Antibody side chains at a loop, strand and helix of MazF

A tryptophan, set between a glycine and a leucine in a surface loop, marked the antibody's site on the mRNA interferase MazF from Actinomycetota. Every structure and outcome described here was predicted by a model, and none was measured by experiment.

Target sequence: MTIVRPWQVWWADLDPTEGREQAGRRPVLVVSSAFHLRLTGEALVSVLPVTTRERPGWLHRIPVQPANRPTGFVITEQVRTIARSRLQGQRPAWVLADDEVSAVRTVLRQMIDV

Starting antibody Fv: VH: QVQLQESGPGLVKPSETLSLTCTVSGFSVTKAEWHWVRQAPGKGLEWLGVISPGGGAAYNTPFTSRLTISVDTSKNQFSLKLSSVTAADTAVYYCAIQGEHALAHWGQGTLVTVSS VL: EIVLTQSPDFQSVTPKEKVTITCRASQSVYYILHWYQQKPDQSPKLLIKHAKTLESGIPSRFSGSGSGTDFTLTINSLEAEDAATYYCQQTLILPFTFGQGTKLEIK

The two are predicted to dock like this:
């Protein structure tokens, strides 16, 4: 089983929650630090949903472009911590480029008071 | 196909409140983030603020004490109120819809003149 | 607040020539920068989103490049209808900001 690392995108099975949160099977971006992953023994993973559906007016959506794939949009206001067992497959679907990581970090700091 | 139309008084007296409405057609006001931008005559574009579907708004720094952006979902509209206006607030006011981070569609603009 | 500074403020240009407009950000905006065209007495029109991606319906003579703090809008083989004012905009960090504009006039 492949080690989960920050800034990897995995397919995940998300439970419904209250409100306007994303649910169902969809790509998620790992935003757990390496420290958080080591501390939890990779049992828990903090993630942001990624969507490929084009919708106008997504202020807090960071476009990310995997090679030879449609643009995805990271939903920076919907951080969730999920069980590692909800990540599907043997390896990540892709990994963000450095400038994409930096853009997501900057906007995520606006969502989370750190 | 989304269409936006600004409306409101073209003339406002100093110290009063400038009030504008953007009427949205072909798209639900609840499904996007909506912006106001203005342009003083002969000058550049100035971002005023944005409102999200949940009703949260963010405003450009000089306007935080005077500007309110709101949504009326029953009329599929969003609006701007700018209090305590001066001649410096004379501008063309645009409403716009946010696409993939960028302002994809704009209204045609409405000139508001602040004069006694 | 992120300040965007465009160069030049004005440029007189000849049709069919290549035109380059620059935008410099006071701090990195990575790729979250957009270009707009505004013809006289018209609303701004989105040309390029995310530094390089051409908006649907925009002629291919327009292109964008750059990342971080330095960005360029290029018009290959200028046409008379391209006489307009061009603005860059960053939407990474609130408040969102525009450059001061670059006006292109036809000789």
């Amino acid at each position: 089983m492949t080690i989960v690392r920050p800034w990897q995108v995995w397919w995940a099975d998300l439970d419904p929650t209250e409100g306007r949160e994303q649910a169902g099977r969809r790509p998620v971006l790992v935003v757990s630090s390496a420290f958080h992953l080591r501390l939890t023994g990779e049992a828990l993973v903090s993630v942001l949903p990624v969507t490929t559906r084009e919708r106008p007016g997504w202020l807090h959506r960071i476009p990310v472009q995997p090679a030879n794939r449609p643009t995805g949009f990271v939903i920076t206001e919907q951080v969730r911590t999920i069980a590692r067992s909800r990540l599907q497959g043997q390896r990540p679907a892709w990994v963000l480029a450095d400038d994409e990581v930096s853009a997501v970090r900057t906007v995520l700091r606006q969502m989370i008071d750190v | 196909q989304v269409q936006l139309q600004e409306s409101g008084p073209g003339l406002v007296k100093p110290s009063e409140t400038l009030s504008l409405t953007c009427t949205v057609s072909g798209f639900s006001v609840t499904k996007a983030e909506w912006h106001w931008v203005r342009q003083a005559p002969g000058k550049g574009l100035e971002w005023l603020g944005v409102i999200s579907p949940g009703g949260g708004a963010a405003y450009n720094t000089p306007f935080t004490s005077r500007l309110t952006i709101s949504v009326d979902t029953s009329k599929n509209q969003f609006s701007l109120k700018l209090s305590s206006v001066t001649a410096a607030d004379t501008a063309v006011y645009y409403c716009a819809i946010q696409g993939e981070h960028a302002l994809a569609h704009w209204g045609q603009g409405t000139l508001v003149t602040v004069s006694s | 607040e992120i300040v965007l500074t465009q160069s030049p403020d004005f440029q007189s240009v000849t049709p069919k020539e290549k035109v380059t407009i620059t935008c410099r950000a006071s701090q990195s905006v990575y790729y979250i920068l957009h270009w707009y065209q505004q013809k006289p007495d018209q609303s701004p029109k989105l040309l390029i989103k995310h530094a390089k991606t051409l908006e649907s319906g925009i002629p291919s003579r327009f292109s964008g490049s750059g990342s971080g703090t330095d960005f360029t809008l290029t018009i290959n083989s200028l046409e008379a209808e391209d006489a307009a004012t061009y603005y860059c905009q960053q939407t990474l960090i609130l408040p969102f900001t525009f450059g001061q504009g670059t006006k292109l006039e036809i000789k």

Binder residues are labelled HC (heavy chain) or LC (light chain), and unlabelled residues belong to MazF. Numbering runs sequentially along each chain and follows no antibody convention.

In the starting model, the HC loops lay mainly against target Pro56, Gly57, Trp58 and Leu59. The LC covered Pro63 in the following strand and the helix face from Asp99 to Gln110. Each mutant was compared with the parent sequence, meaning the best design up to that point.

1. The LC Tyr30Asn mutant was predicted to bind less strongly. The tyrosine, in CDR-L1, had rested against Ser102 and Ala103 of the target helix, whereas the mutant could not be placed reliably. A small polar amide was probably a poor substitute for a broad ring over these short side chains. The tyrosine was kept.

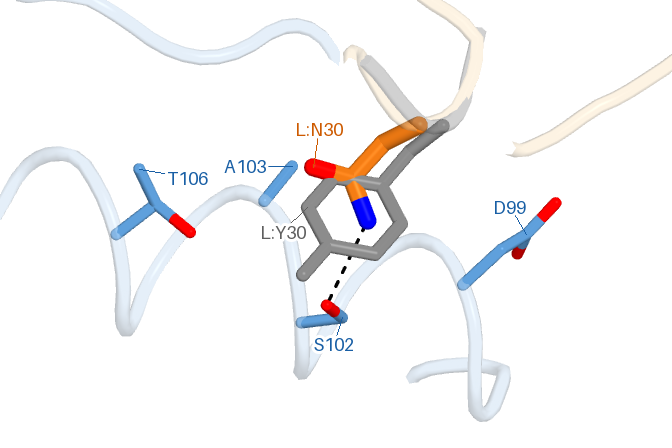
LC Tyr30Asn is shown with the old side chain in gray, the new one in orange, and target Asp99, Ser102, Ala103 and Thr106 in blue. In every panel, a dashed line is a polar contact in that particular model; only those that persist from model to model count as bonds in the text.

2. With HC Glu100Tyr, the modelled binder held the target about as tightly as the parent sequence did. The CDR-H3 glutamate had leaned on Phe73, and tyrosine preserved that contact while also reaching Glu54. The extra contact brought no evident benefit, and the edit was not carried forward.

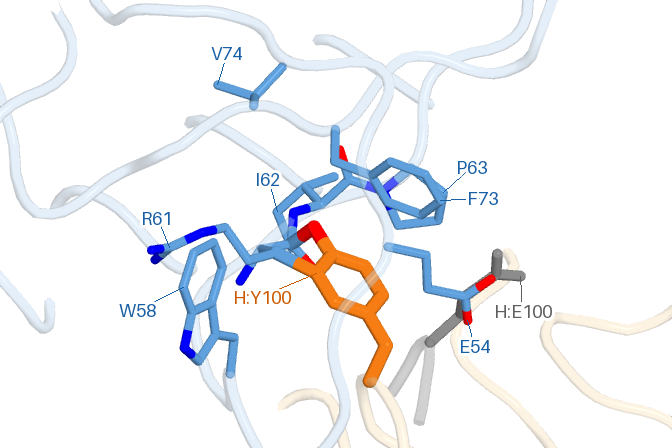
HC Glu100Tyr is shown among target residues including Glu54, Arg61 and Phe73.

3. Put simply, HC Ile97Arg/LC Tyr30Gly made the binder stick less tightly in the prediction. The isoleucine had touched Pro56 and the tyrosine had covered the helix, but the mutant gave no dependable structure. Either placing a charge beside proline or removing the ring could have been responsible. Neither edit was retained.

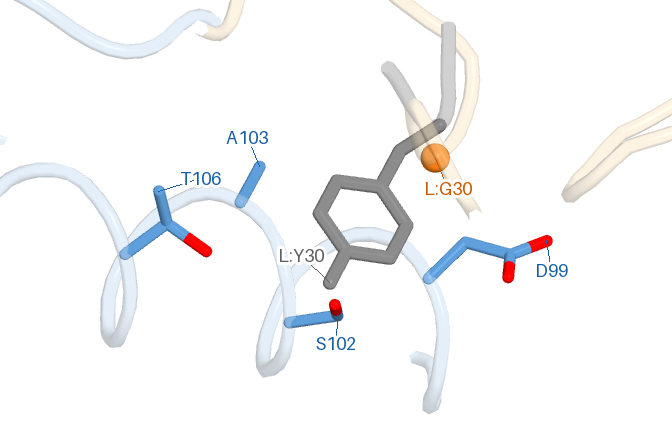
LC Tyr30Gly is shown beside target Asp99, Ser102, Ala103 and Thr106.

4. The HC Gln98Ala/HC His101Asp/LC Tyr31His mutant's computed affinity decreased. The original residues had made hydrogen bonds to the backbone of Trp58, Arg61 and Pro63, respectively, and LC Tyr31 had also bridged strand and helix by packing against Pro63, Asp99, Glu100 and Ala103. The new arrangement was uncertain, and the loss could not be assigned to one edit. The parent sequence stood.

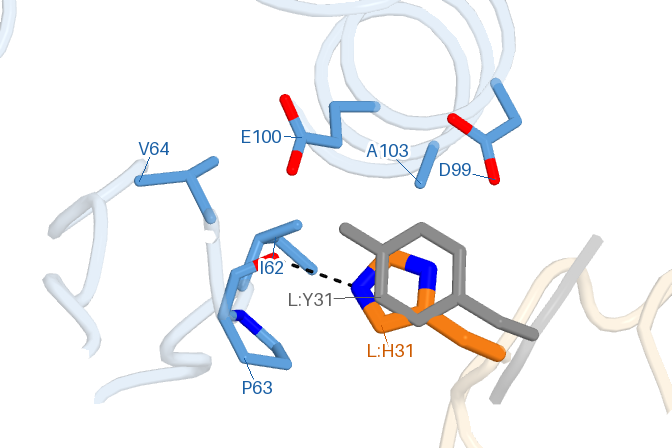
LC Tyr31His is shown with target residues including Pro63, Asp99, Glu100 and Ala103.

5. The HC Phe27Leu/HC Gly99Glu mutant was expected to bind less strongly. The CDR-H1 phenylalanine had lain against Pro56, while the CDR-H3 glycine only grazed Pro56 and Gly57. Lost ring packing or crowding by glutamate were both plausible causes, though no reliable model distinguished them. Both edits were dropped.

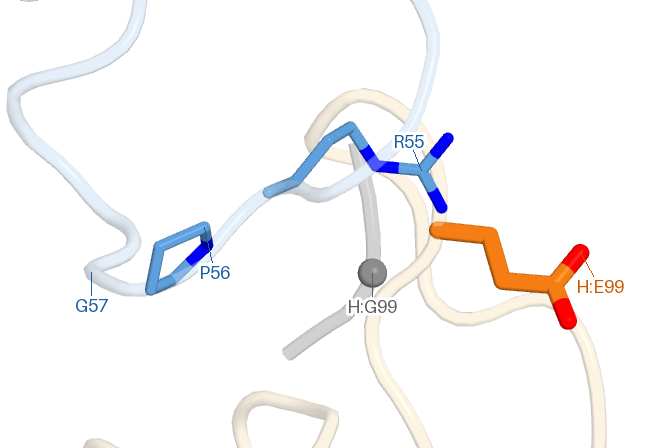
HC Gly99Glu is shown next to target Arg55, Pro56 and Gly57.

6. With HC Val29Ile/HC Glu33Phe, predicted binding was looser. HC Val29 had no persistent target contact, but HC Glu33, also in CDR-H1, had fitted along Gly57, Trp58 and Leu59. Its backbone had bonded to that of Gly57, and its side chain to the backbone of Leu59. The mutant's geometry was unresolved, but a phenyl ring could not have supplied the latter hydrogen bond. The pair was set aside.

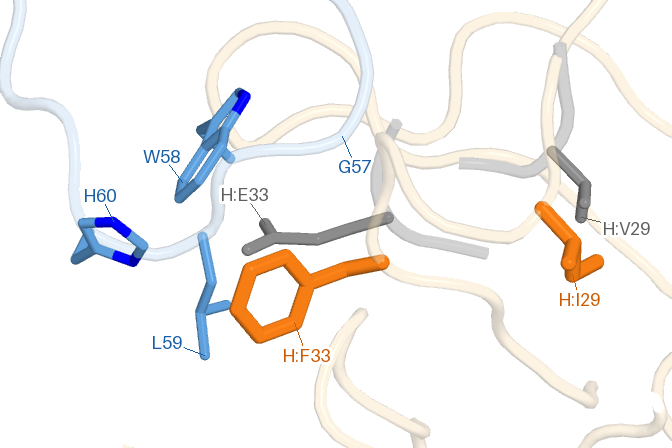
HC Val29Ile/HC Glu33Phe is shown with the target loop from Gly57 to His60.

7. In short, HC Glu33Phe/LC Leu92Thr weakened the computed grip and was not adopted. Besides replacing the same glutamate, it shortened a CDR-L3 leucine that had packed against Ala103 and Thr106 and bonded through its backbone to Gln110. Both loop and helix contacts may have suffered, although no trustworthy complex emerged.

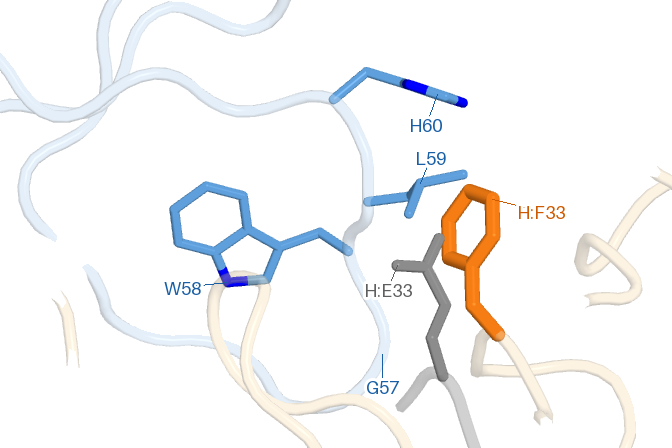
HC Glu33Phe is shown facing target Gly57, Trp58, Leu59 and His60.

8. The HC Glu33Phe/HC His101Asp/LC Ile93Tyr mutant's predicted affinity fell. The original HC residues had bonded to the target backbone at Leu59 and Arg61, and LC Ile93 had met Thr106. The new contacts could not be established, and the parent sequence was unchanged. The recurring losses cast suspicion on HC Glu33Phe, but it had always been accompanied by other edits.

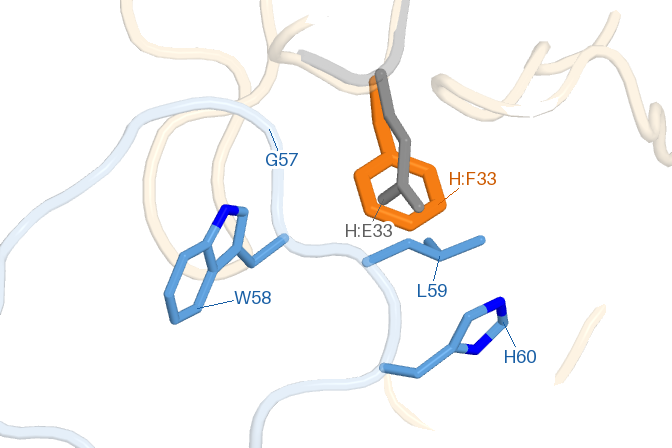
HC Glu33Phe is shown near target Gly57 to His60, with the mutant superimposed on the earlier design's pose.

9. The HC Glu33Asn/HC His101Trp mutant probably bound less strongly, according to the model. Both edits replaced hydrogen-bonding partners of the target backbone, and no convincing placement was obtained. Asparagine may have been too short to reach Leu59, or tryptophan too bulky beside Arg61. Neither was kept.

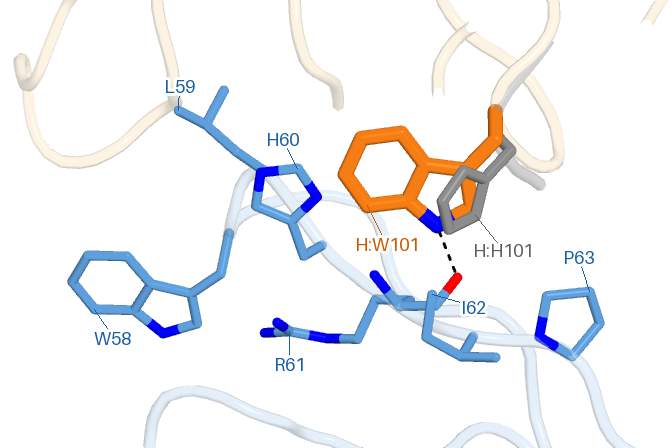
HC His101Trp is shown along target Trp58 to Pro63.

10. With HC His101Arg, the binder was predicted to hold the target more tightly. Histidine had bonded to the backbone of Arg61. Arginine bonded to the backbone of both Leu59 and Arg61, and also packed against Ile62 and Pro63. Its long, flexible side chain, tipped with hydrogen-bond donors, apparently suited the carbonyl groups where loop became strand. This mutant became the parent sequence.

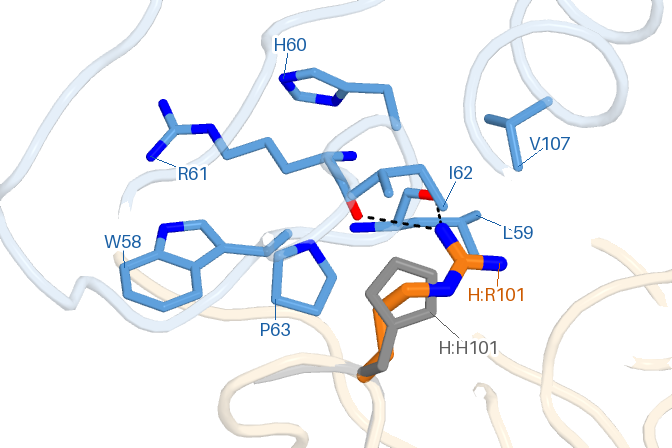
HC His101Arg is shown with target residues including Leu59, Arg61, Ile62 and Pro63.

11. Put simply, HC Glu33Tyr/LC Tyr30Phe made the modelled binder stick less tightly. The glutamate had still bonded to the Leu59 backbone, and LC Tyr30 had still covered Ser102 and Ala103. Exchanging a carboxylate for a ring was chemically more drastic than removing a hydroxyl, but the mutant's structure was uncertain and either could have mattered. Both edits were discarded.

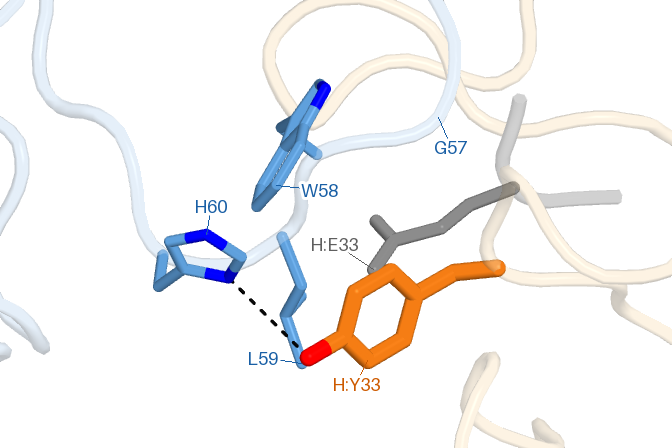
HC Glu33Tyr is shown beside target Gly57, Trp58, Leu59 and His60.

12. The HC Arg101Gln mutant's computed affinity decreased. Arginine had spanned the Leu59 and Arg61 backbone while lying against Ile62 and Pro63, whereas glutamine could not be positioned with confidence. This lone edit suggested that polarity was insufficient, and that arginine's reach, charge or arrangement of donors mattered. Arginine stayed.

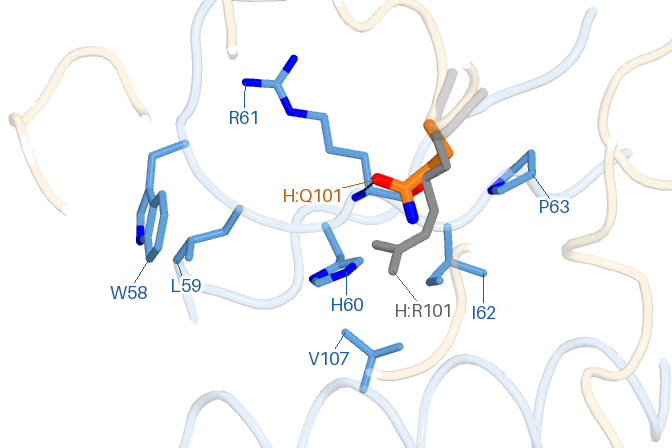
HC Arg101Gln is shown with target Trp58 to Pro63 and Val107.

13. The HC Gln98Phe/LC His50Tyr mutant was predicted to bind far more strongly. In the current parent sequence, the glutamine only skimmed the target loop. Phenylalanine packed against Gly57, Trp58 and Leu59, and its backbone formed a hydrogen bond with that of Gly57. LC Tyr50, in CDR-L2, rested on Pro63 as histidine had. Elsewhere, LC Ile32 gained contact with Ile62, and HC Glu33 lost its packing against Gly57. Fuller nonpolar coverage of the loop was a likely contributor, but neither edit was tested alone. Both were carried forward.

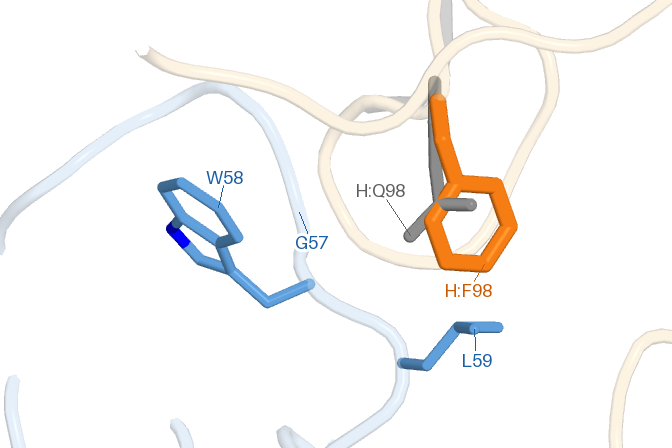
HC Gln98Phe is shown against target Gly57, Trp58 and Leu59.

14. With HC Ala32Ser/HC Phe98Met/LC Tyr30Phe, modelled binding was far looser. Serine merely brushed Pro56, against which alanine had packed. Methionine kept the contacts with Gly57 and Leu59 but lost Trp58, while LC Phe30 touched the same helix residues as tyrosine. Packing of HC Arg101 on Pro63 and of LC Ile32 on Ile62 also disappeared. The pattern suggested a poorer fit along loop and strand without isolating a cause, and the parent sequence was retained.

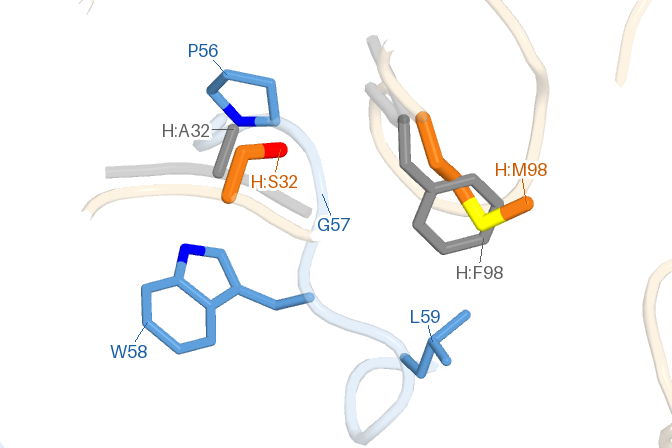
HC Ala32Ser/HC Phe98Met is shown with target Pro56, Gly57, Trp58 and Leu59.

15. In plain terms, HC Val50Leu/HC Ala58Ile/HC Ile97Leu made the binder stick more tightly in the prediction. In CDR-H2, HC Leu50 packed against Leu59, which valine had by then scarcely reached, and HC Ile58 lightly touched it where alanine had made no lasting contact. HC Leu97 gave up the contact with Pro56, and the backbone of LC Leu54 gained a hydrogen bond to Arg69. Larger aliphatic groups may have enclosed Leu59 better, although the individual effects were not separated. All three edits were kept.

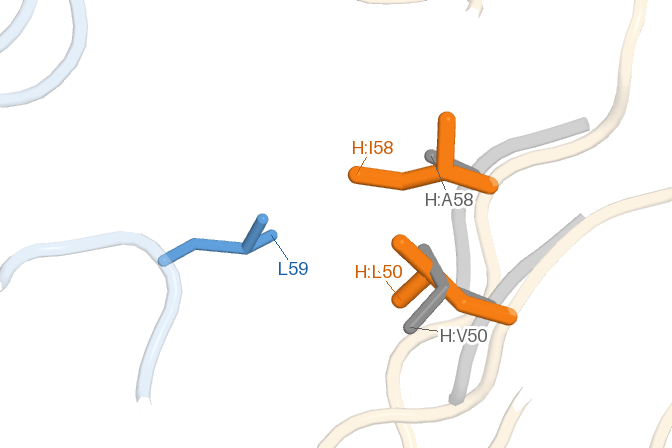
HC Val50Leu/HC Ala58Ile is shown around target Leu59.

The best design overall combined HC Val50Leu/HC Ala58Ile/HC Ile97Leu/HC Gln98Phe/HC His101Arg/LC His50Tyr. It was predicted to bind far more strongly than the start, and its interface was modelled with confidence.

Final sequence: VH: QVQLQESGPGLVKPSETLSLTCTVSGFSVTKAEWHWVRQAPGKGLEWLGLISPGGGAIYNTPFTSRLTISVDTSKNQFSLKLSSVTAADTAVYYCALFGERALAHWGQGTLVTVSS VL: EIVLTQSPDFQSVTPKEKVTITCRASQSVYYILHWYQQKPDQSPKLLIKYAKTLESGIPSRFSGSGSGTDFTLTINSLEAEDAATYYCQQTLILPFTFGQGTKLEIK

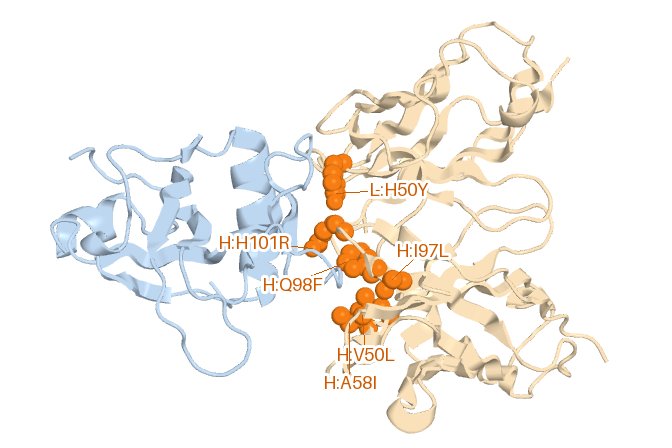
The whole final complex is shown with MazF in pale blue, the binder in pale orange, and side chains that differ from the start as orange spheres.

On this target, the predictions favored nonpolar packing around the Pro56 to Leu59 loop together with hydrogen bonds to the exposed backbone. Arginine at HC 101 had the clearest support, outperforming histidine and glutamine in single edits. Grouped edits favored an aromatic ring at HC 98 against Trp58, larger aliphatic residues at HC 50 and HC 58 near Leu59, and glutamate at HC 33 to bond with the Leu59 backbone. HC Phe27 and HC Ala32 covered Pro56, and LC Phe96 flanked Leu59.

Across the strand and helix, the favored design placed tyrosines at LC 30, LC 31 and LC 50, and aliphatic side chains at LC 32, LC 92 and LC 93. Tyrosine at HC 100 offered no predicted advantage. The predictions argued against a small polar residue at LC 30 and, less certainly because those edits came in combinations, against aromatic residues at HC 33, methionine at HC 98, and aspartate or tryptophan at HC 101.